# Replacement trials on a 90-residue minibinder for a DOMON domain-containing protein

The target was a DOMON domain-containing protein from *Portibacter lacus*, and the site chosen on it posed a mixed chemical problem. Its strands offered greasy side chains (Trp42, Leu58, Met60, Ile75) alongside charged ones (Lys16, Asp77, Arg148), while its loops exposed Phe78 and a polar stretch from Ser142 to Ser145. A binder therefore had to cover nonpolar surface without stranding the charges beside it. Structures and binding outcomes alike were computed here, and nothing was measured in a laboratory.

Target sequence: MTILNTGVSYNNIISKNGMTVEWIFLDEKNIKFKVTSPEKGWVAIGLNTENELVGSNLIMAAVSDKQNLISDRYIVDFGDHQSVVSLGAESQVELISAVEGKKGTVVEFILKTKTLDEYHFNIARKQKFYLVMAYSREDDFSHHSAMRTSVEIIF

Starting binder sequence: DFDPEALESGGPEGILAALKILGSPNISYLNPPATEEEAKQLQKARLAIKVLRKALKEGLLTPEMKEKVEKELNEFPGEENREAVREALQ

Here is the predicted structure of the unmutated complex.
């Protein structure tokens, strides 16, 4: 029996350049992420099985005055990422929470681990991935990042 | 400004010129360009990456040239640019 529980304690963490990404498998098909940035702009993570920016699944989120935003995207070339919806697929992310304050931005979301499209990677426990971590000082997803780095992780 | 044909030659000057293009502080490898000038710089960067990848795949970089590439990357103005170029060259 699979139970989605948005209040579960995270059991994986990586921090770099003031940004923190935490995750936990809710079940075989769902990973919950918590992403913490020191700034008020958008936050993003990227996922790829190769250490390449191009071809990564990129999930961006922001808190704005009007509403909280999340976008499931794919990096088609340097300086060019597009929503998976605009590419003809379905978004595989669900925003759970987003909070912004003087201390920065915290976003939680769930990502499906199994898809049939070409823009997402199937994710299994103990699988090696490269995680892009980025944030900005601006909420508009087109604005330049203030920080971007990539780290190797094991799910 | 920068001659695209010299860049594509694959010689030592073309490789160093490619690195200088890739290290420009006005290039965002993740985010789309905001101005026409940034878009032009990004297109030069995409070409520069293709040149360096071709040189690496064809074995055109001597050990000395590889050391020069790493030294130039360490002098890039910002971690984002260095990481993006290293990732692109793998």
């Amino acid at each position: 029996m699979t139970i989605l529980n948005t209040g579960v304690s995270y059991n994986n963490i990586i921090s770099k350049n003031g940004m923190t990404v935490e995750w936990i498998f809710l079940d075989e098909k769902n990973i919950k992420f918590k992403v913490t940035s020191p700034e008020k702009g958008w936050v993003a993570i990227g996922l790829n099985t190769e250490n390449e920016l191009v071809g990564s699944n990129l999930i961006m989120a922001a808190v704005s005055d009007k509403q909280n935003l999340i976008s499931d995207r794919y990096i088609v070339d340097f300086g060019d990422h597009q929503s998976v919806v605009s590419l003809g697929a379905e978004s595989q992310v669900e925003l759970i929470s987003a909070v912004e304050g003087k201390k920065g931005t915290v976003v939680e979301f769930i990502l499906k681990t199994k898809t049939l499209d070409e823009y997402h990677f199937n994710i299994a426990r103990k699988q090696k991935f490269y995680l892009v971590m980025a944030y900005s000082r601006e909420d508009d997803f087109s604005h330049h990042s203030a920080m971007r780095t990539s780290v190797e992780i094991i799910f | 400004d920068f001659d695209p044909e010299a860049l594509e030659s694959g010689g030592p000057e073309g490789i160093l010129a490619a690195l200088k293009i890739l290290g420009s502080p006005n290039i965002s490898y993740l985010n789309p360009p905001a101005t026409e000038e940034e878009a032009k710089q990004l297109q030069k960067a995409r070409l520069a990456i293709k040149v360096l990848r071709k040189a690496l795949k064809e074995g055109l970089l001597t050990p000395e040239m590889k050391e020069k590439v790493e030294k130039e990357l360490n002098e890039f103005p910002g971690e984002e640019n260095r990481e993006a170029v290293r990732e692109a060259l793998q």

In the starting model, a binder loop at residues 28 to 32 met the target's Leu58, Phe78, Arg148 and the 141 to 145 loop. Binder helix 3 placed Leu42, Arg46 and Ile49 near the target's Asp77 and Phe78, and helix 5 lined up Glu79, Glu80, Glu83 and Glu87 along a stretch that included Lys16, Arg148, Thr149 and Ser150. Each trial below was compared with the running best, which at first was this design.

## The binding loop and its neighboring helices

Trial 1 combined three replacements: Ser28 to Asp and Leu30 to Met in the binding loop, and Glu87 to Gln in helix 5. The trio was predicted to bind much more tightly and became the running best. Ser28 had only touched the target's His144; Asp28 kept that contact, and its side chain added a hydrogen bond to the backbone of Ser145 and a salt bridge with Arg148. Leu30 had rested against Leu58 and Arg148, whereas Met30 also reached Trp42 and Leu53. Glu87 gave up its own salt bridge with Arg148, and Gln87 bonded to Asn51 while keeping Ser150. Met's longer, flexible side chain may have covered more of the nonpolar patch, but the three contributions were not separated.

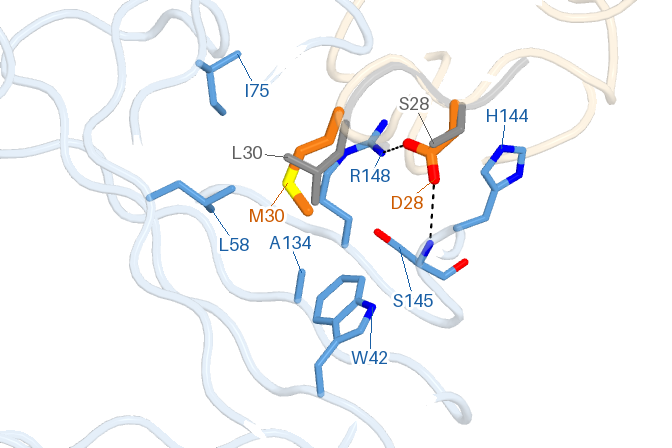
Ser28 to Asp and Leu30 to Met, with the old side chains gray, the new ones orange and target residues Trp42, Leu58, Ile75, Ala134, His144, Ser145 and Arg148 blue. These views use one predicted model apiece and draw its polar contacts as dashes; some don't hold up in repeat predictions, and the text doesn't count them.

Trial 2 made a single replacement in the loop, Asp28 to Pro. It was predicted to be strongly deleterious, and the running best stood. Asp28 had touched the target's His144, bonded to the backbone of Ser145 and paired with Arg148. The variant had no dependable modelled placement, so its own contacts cannot be described. A likely reason is that proline has neither the charge nor the polar side chain that those interactions required.

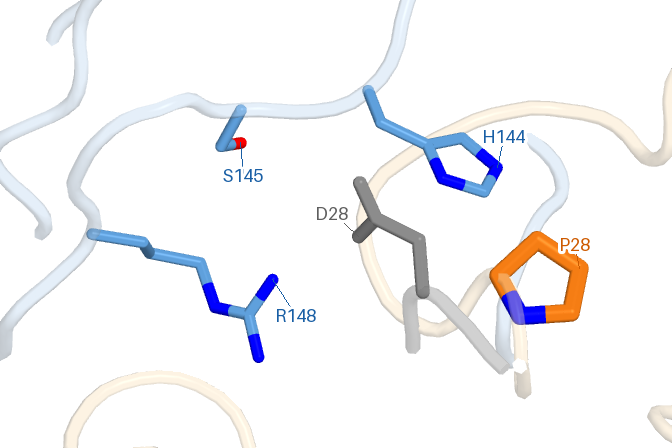
Asp28 to Pro, laid onto the earlier design's pose, with target residues His144, Ser145 and Arg148.

Trial 3 brought together Asp28 to Glu in the loop, Arg46 to Asn in helix 3 and Glu80 to Gln in helix 5. The modelled interface deteriorated severely, and the set was not kept. Arg46 had formed a salt bridge with the target's Asp77, lain against Phe78 and bonded to that residue's backbone; Glu80 had contacted Arg148, partly through its own backbone. No reliable pose emerged for the variant. Neutral asparagine could not have kept the charge pairing with Asp77, which may have contributed, but the trial does not show whether the longer acid at 28 was harmful in itself.

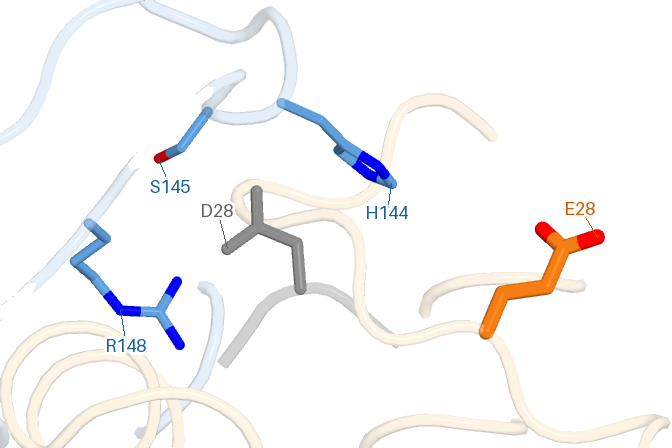
Asp28 to Glu, laid onto the earlier design's pose, with target residues His144, Ser145 and Arg148.

Trial 4 joined Met30 to Glu in the loop, Arg53 to Leu in helix 3 and Glu80 to Lys in helix 5. This combination was predicted to bind far more weakly and was set aside. Met30 had been in contact with the target's Trp42, Leu53, Leu58 and Arg148, while Arg53 had only grazed Glu52. The model again gave no trustworthy arrangement. Placing a charged glutamate among mostly nonpolar neighbors was probably costly, although the other two replacements may have shared in the loss.

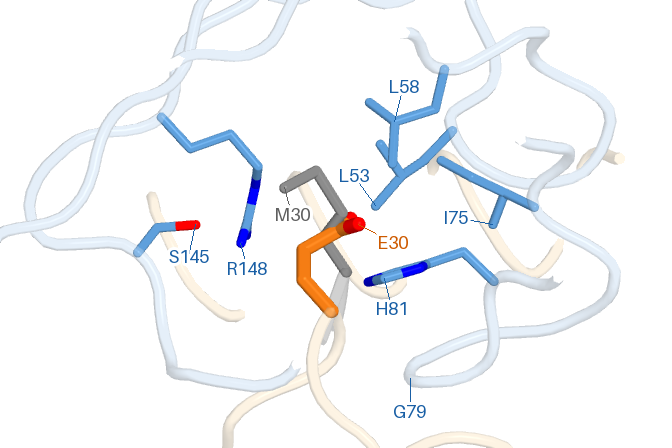
Met30 to Glu, laid onto the earlier design's pose, with target residues Leu53, Leu58, Ile75, Gly79, His81, Ser145 and Arg148.

Trial 5 tested Asp28 to Pro and Tyr29 to Arg in the loop together with Arg46 to Tyr in helix 3. It was expected to reduce affinity greatly, leaving the running best in place. Tyr29 had lain against the target's Phe78 and shared a backbone-to-backbone hydrogen bond with Gly79. No settled pose was available for comparison. Because Asp28 to Pro alone had already brought a loss of this order, the result says little about the replacements at 29 and 46.

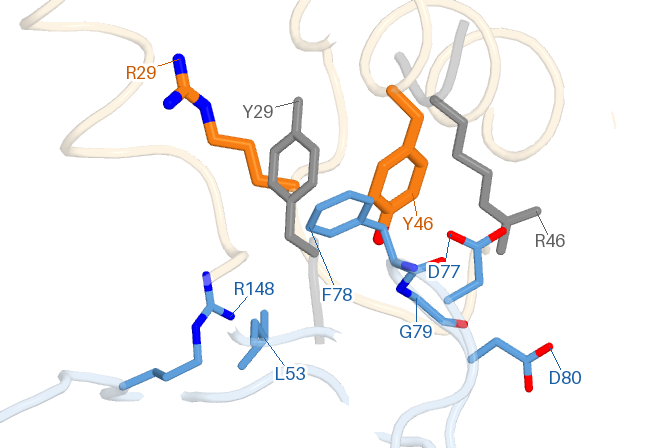
Tyr29 to Arg and Arg46 to Tyr, laid onto the earlier design's pose, with target residues Leu53, Asp77, Phe78, Gly79, Asp80 and Arg148.

## Loop position 34, helix 5 and outlying sites

Trial 6 was a single replacement, Ala34 to His, in a loop just beyond the main binding segment. It was predicted to be beneficial, by a clear margin, and was carried forward. Ala34 had no steady contact with the target, whereas the side chain of His34 formed a hydrogen bond to the backbone of Ser142. Elsewhere, a bond between the binder's Asn81 and the target's Arg148 disappeared. The gain plausibly came from giving a polar stretch of the target a polar partner that alanine could not provide.

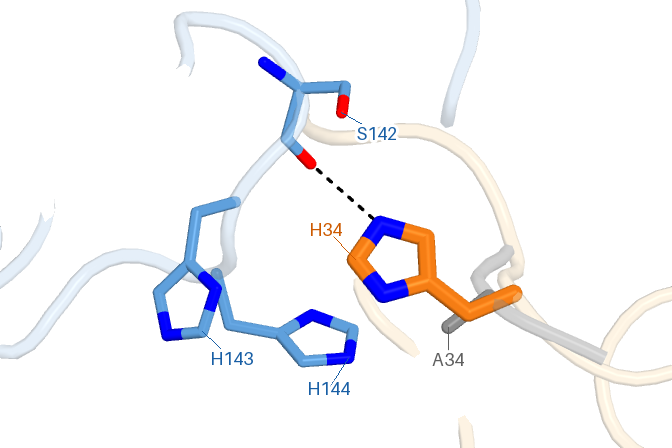
Ala34 to His, with target residues Ser142, His143 and His144.

Trial 7 combined Arg53 to Lys in helix 3 with Glu83 to Leu and Ala88 to Leu in helix 5. The set was predicted to destabilize the complex badly and was rejected. Glu83 had contacted and bonded to the target's Thr149, and its side chain had also bonded to the backbone of Ser150; Ala88 had sat against Phe78. The variant's position could not be modelled with confidence. Leucine cannot form the hydrogen bonds that Glu83 made, which may explain part of the loss.

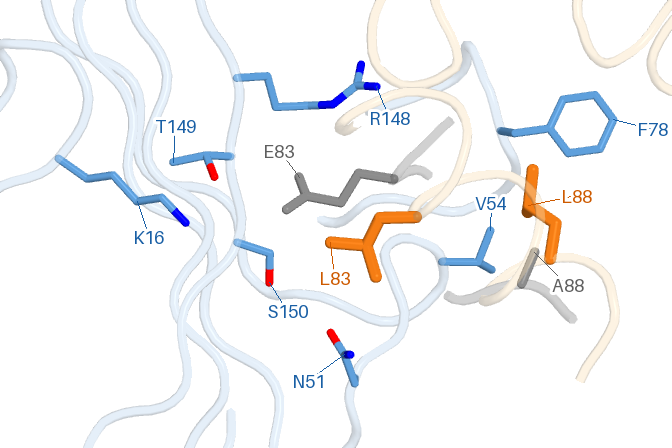
Glu83 to Leu and Ala88 to Leu, with target residues Lys16, Asn51, Val54, Phe78, Arg148, Thr149 and Ser150.

Trial 8 changed Lys66 to Arg in helix 4. It was predicted to be neutral, so the running best did not change. Neither side chain had a steady contact with the target, and both carry a positive charge, so little difference would be expected.

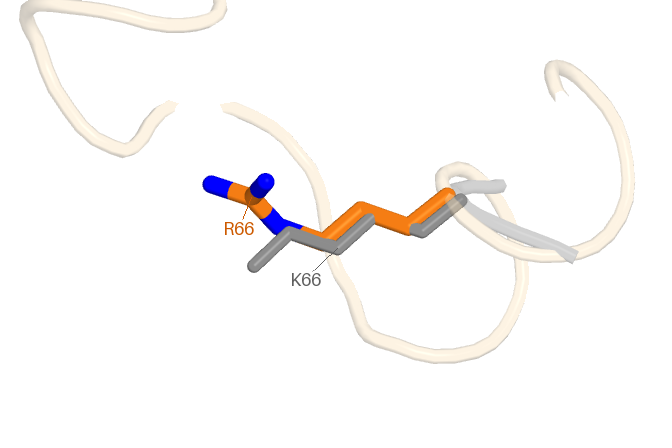
Lys66 to Arg, a site with no target residue close enough to be drawn.

Trial 9 paired two replacements far from the target, Ser9 to Ala in helix 1 and Gly10 to Ala in the following loop, with Ile49 to Tyr in helix 3. The complex was predicted to bind far more weakly, and the running best was retained. Tyr49 still lay against the target's Phe78, as Ile49 had. Met30 lost Ile75, Glu80 lost its backbone bond to Arg148 and Glu83 lost its bond to Thr149, while Asp28 gained the backbone of Ser145 and Arg53 a salt bridge with Glu52. The bulkier tyrosine may have disturbed the fit, but these mixed changes do not fully account for so large a drop.

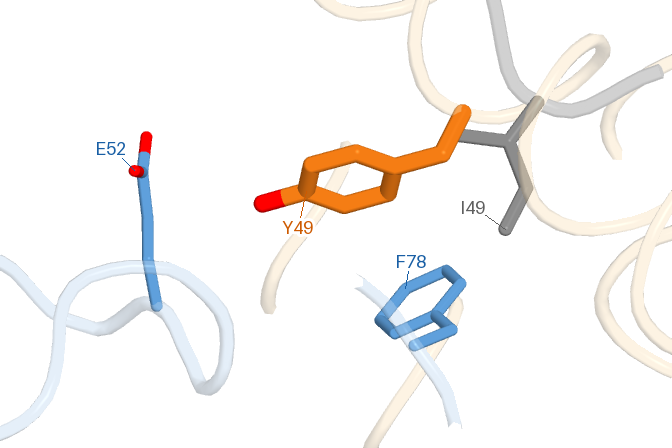
Ile49 to Tyr, with target residues Glu52 and Phe78.

## Helix 3 at Asp77, the loop and helix 5

Trial 10 joined Ile27 to Val in the loop, Arg46 to Lys in helix 3 and Ala84 to Ile in helix 5. The modelled interface improved plainly, and all three replacements entered the running best. Lys46 preserved the salt bridge with the target's Asp77 and the contact with Phe78, though not the bond to that residue's backbone. Val27, like Ile27, had no steady contact, and Ile84 made only marginal ones. Asp28 regained the backbone of Ser145 but lost its salt bridge with Arg148; Gln87 lost Ser150, and Ala88 lost Phe78. Lysine's positive charge probably sufficed at 46, but the contacts do not reveal where the gain came from.

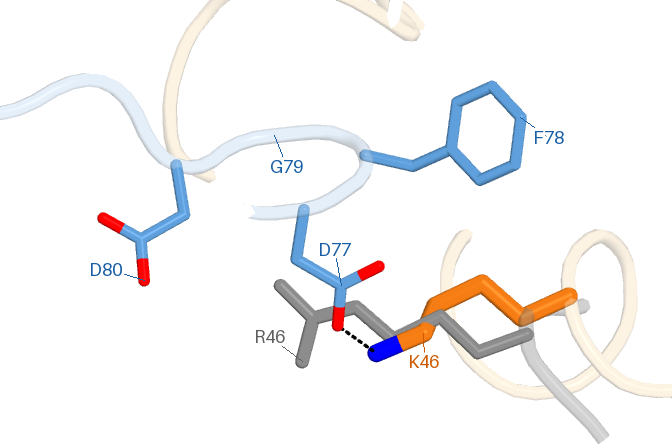
Arg46 to Lys, with target residues Asp77, Phe78, Gly79 and Asp80.

Trial 11 made three loop replacements: Met30 to Asp, Pro32 to His and His34 to Ser. They were predicted to be highly deleterious together and were discarded. By this stage Met30 touched the target's Trp42, Leu53, Leu58, Ile75, Ala134 and Arg148; Pro32 rested on Ser142, and His34 bonded to that residue's backbone. The variant yielded no pose worth interpreting. A short, charged aspartate was a poor substitute for methionine on a largely nonpolar patch, which may have weighed heavily in the result.

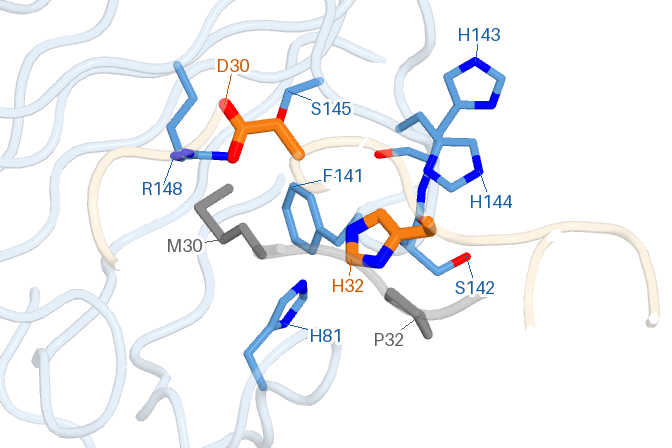
Met30 to Asp and Pro32 to His, laid onto the earlier design's pose, with target residues His81, Phe141, Ser142, His143, His144, Ser145 and Arg148.

Trial 12 replaced one helix 5 residue, Glu83 to Ala. It was expected to reduce affinity, a plain loss rather than a collapse, and was not adopted. Glu83 had formed a salt bridge with the target's Lys16, bonded to and touched Thr149, and bonded to the backbone of Ser150. Ala83 had no steady contact, and nearby the bonds from Glu80 to the backbone of Arg148 and from Gln87 to Asn51 also vanished. The simplest inference is that alanine left Lys16 without its charged partner.

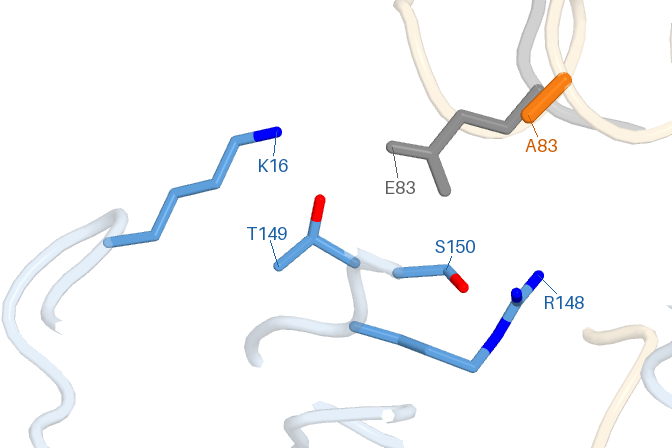
Glu83 to Ala, with target residues Lys16, Arg148, Thr149 and Ser150.

## The Phe78 contact and the surrounding positions

Trial 13 changed Leu42 to Glu in helix 3. This lone replacement was predicted to weaken binding drastically, and the running best remained. Leu42 had lain against the target's Phe78. No dependable pose was obtained with Glu42, but a charged side chain would be a poor match for that aromatic surface.

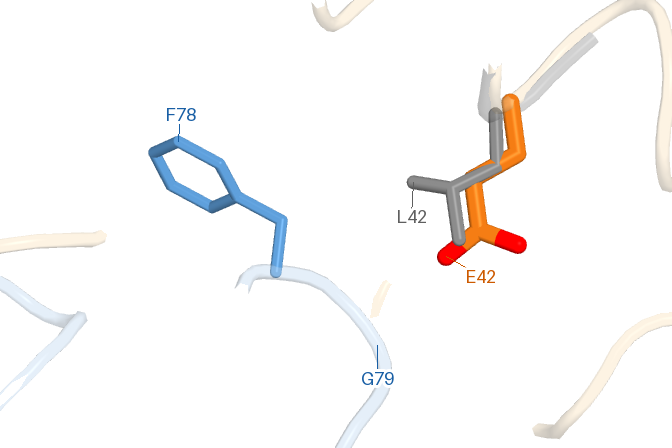
Leu42 to Glu, laid onto the earlier design's pose, with target residues Phe78 and Gly79.

Trial 14 combined Met30 to Glu in the loop, Arg53 to Trp in helix 3 and Glu80 to Trp in helix 5. A severe loss of affinity was predicted, and none of the three was kept. Glu80 had touched the target's Arg148, and its side chain had bonded to that residue's backbone; Arg53 had made only light contact with Glu52 and Phe78. The model did not settle on a usable pose. As in trial 4, a charge at position 30 probably suited its nonpolar surroundings badly, but here too it had not been tested alone.

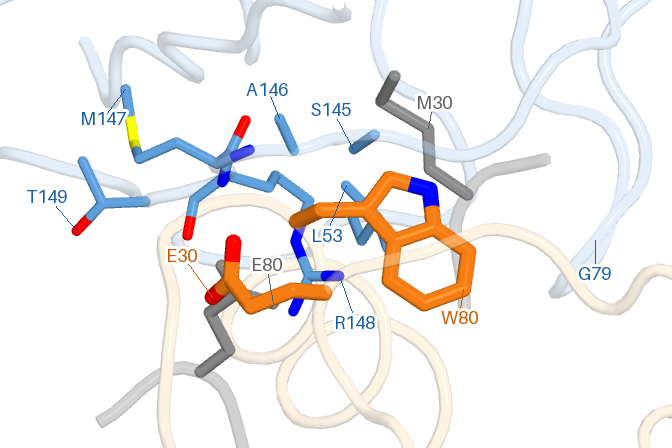
Met30 to Glu and Glu80 to Trp, laid onto the earlier design's pose, with target residues Leu53, Gly79, Ser145, Ala146, Met147, Arg148 and Thr149.

Trial 15 grouped Leu42 to Thr and Lys46 to Met in helix 3 with Gln87 to Ser in helix 5. The group was predicted to be strongly destabilizing and was dropped. Before the change, Leu42 met the target's Phe78, Lys46 paired with Asp77, and Gln87 touched and bonded to Asn51. The new contacts could not be modelled reliably. Uncharged methionine could not have maintained the salt bridge with Asp77, one possible cause among three.

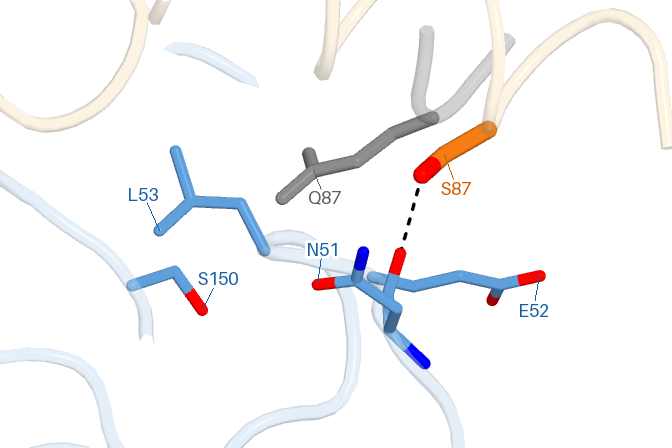
Gln87 to Ser, with target residues Asn51, Glu52, Leu53 and Ser150.

Trial 16 returned to loop position 34 with His34 to Lys. Predicted affinity was essentially unchanged, so the histidine stayed. Lys34 kept the side-chain bond to the backbone of the target's Ser142 and added a bond to, and contact with, that residue's side chain. Both residues could satisfy the same backbone, which may be why they came out level; the extra contact brought no predicted benefit.

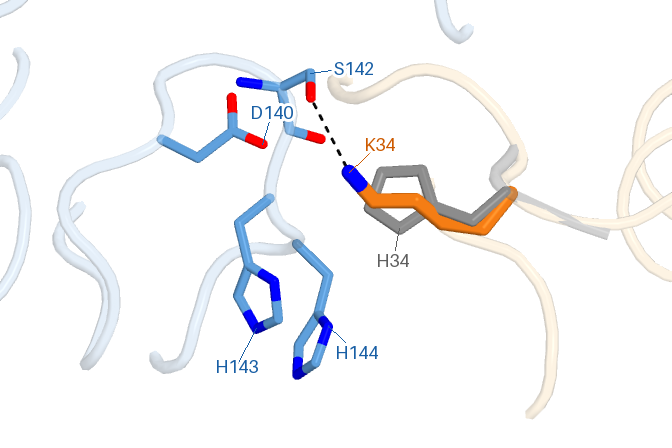
His34 to Lys, with target residues Asp140, Ser142, His143 and His144.

Trial 17 put together Met30 to Phe in the loop, Lys46 to His in helix 3 and Glu83 to Lys in helix 5. It was predicted to bind much more weakly and was turned down. Phe30 kept most of Met30's contacts but lost the target's Ala134. His46 touched Asp77 and bonded to the backbone of Phe78, without the salt bridge. Lys83 retained only a faint contact with Ser150. Small gains by Pro32 and His34 were set against lost bonds from Asp28, Asn31 and Glu80. Positive Lys83 would tend to repel the target's Lys16, a likely but unisolated contributor.

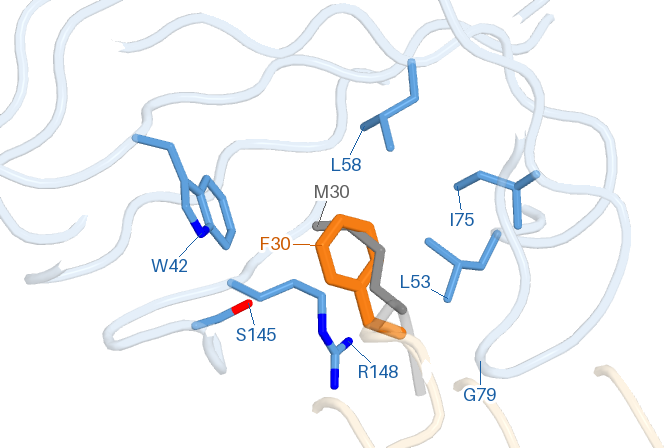
Met30 to Phe, with target residues Trp42, Leu53, Leu58, Ile75, Gly79, Ser145 and Arg148.

Trial 18 combined Pro32 to Asn in the loop, Ile49 to Trp in helix 3 and Gln87 to Asn in helix 5. The outcome was a large predicted loss, and the running best was left as it was. Pro32 had met the target's Ser142, Ile49 had covered Phe78, and Gln87 had engaged Asn51. No convincing pose was found. Tryptophan is much larger than isoleucine and may not have fitted beside Phe78, but the trial cannot apportion the loss.

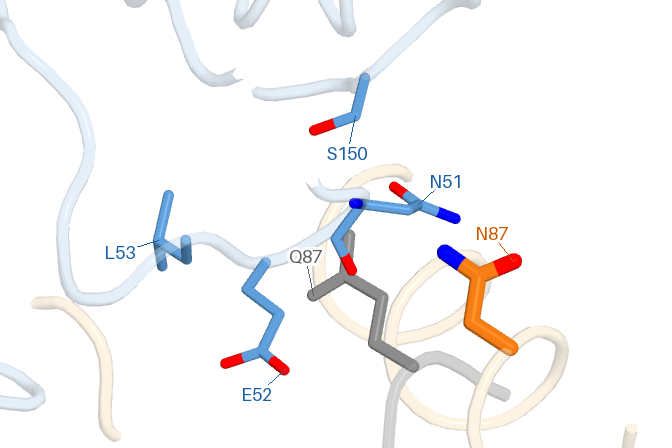
Gln87 to Asn, laid onto the earlier design's pose, with target residues Asn51, Glu52, Leu53 and Ser150.

## The resulting interface and what the site favored

The best design overall was the one reached in trial 10. It carried Val27, Asp28, Met30, His34, Lys46, Ile84 and Gln87, and was predicted to bind much more tightly than the starting design.

Final binder sequence: DFDPEALESGGPEGILAALKILGSPNVDYMNPPHTEEEAKQLQKAKLAIKVLRKALKEGLLTPEMKEKVEKELNEFPGEENREIVRQALQ

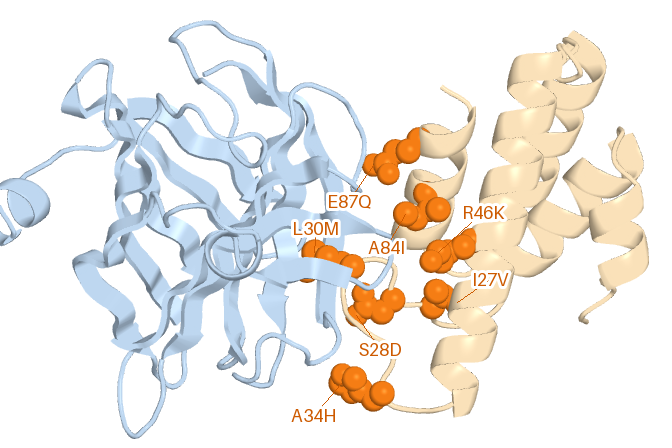
The whole final complex, with the target pale blue, the binder pale orange and the side chains that differ from the start shown as orange spheres.

The predictions favored a binder that matched each part of this target in kind. At loop position 28 they favored aspartate, close to His144 and Ser145; proline alone was very costly, while glutamate was tried only in company. At position 30 they favored a long, nonpolar side chain over Trp42, Leu53, Leu58 and Ile75. Methionine served there, and every set that introduced an acid or phenylalanine did poorly, though never in isolation. At position 34, histidine and lysine were equally acceptable, each bonding to the backbone of Ser142.

On helix 3, the predictions favored leucine at 42 against Phe78, with glutamate clearly unsuitable. Position 46 accepted either arginine or lysine opposite Asp77; sets with asparagine, tyrosine, methionine or histidine there all fared badly. Isoleucine at 49 was the safer choice, since both sets with a larger aromatic residue lost heavily.

On helix 5, glutamate at 83 was favored for Lys16, Thr149 and Ser150, and its removal alone weakened predicted binding. Keeping glutamate at 80 near Arg148 and glutamine at 87 near Asn51 was also reasonable, on the less certain evidence of combined replacements. The main things to avoid were charges against the nonpolar patch or Phe78, and the loss of the charged partners facing Asp77 and Lys16. Changes far from the target, such as Lys66 to Arg, offered little.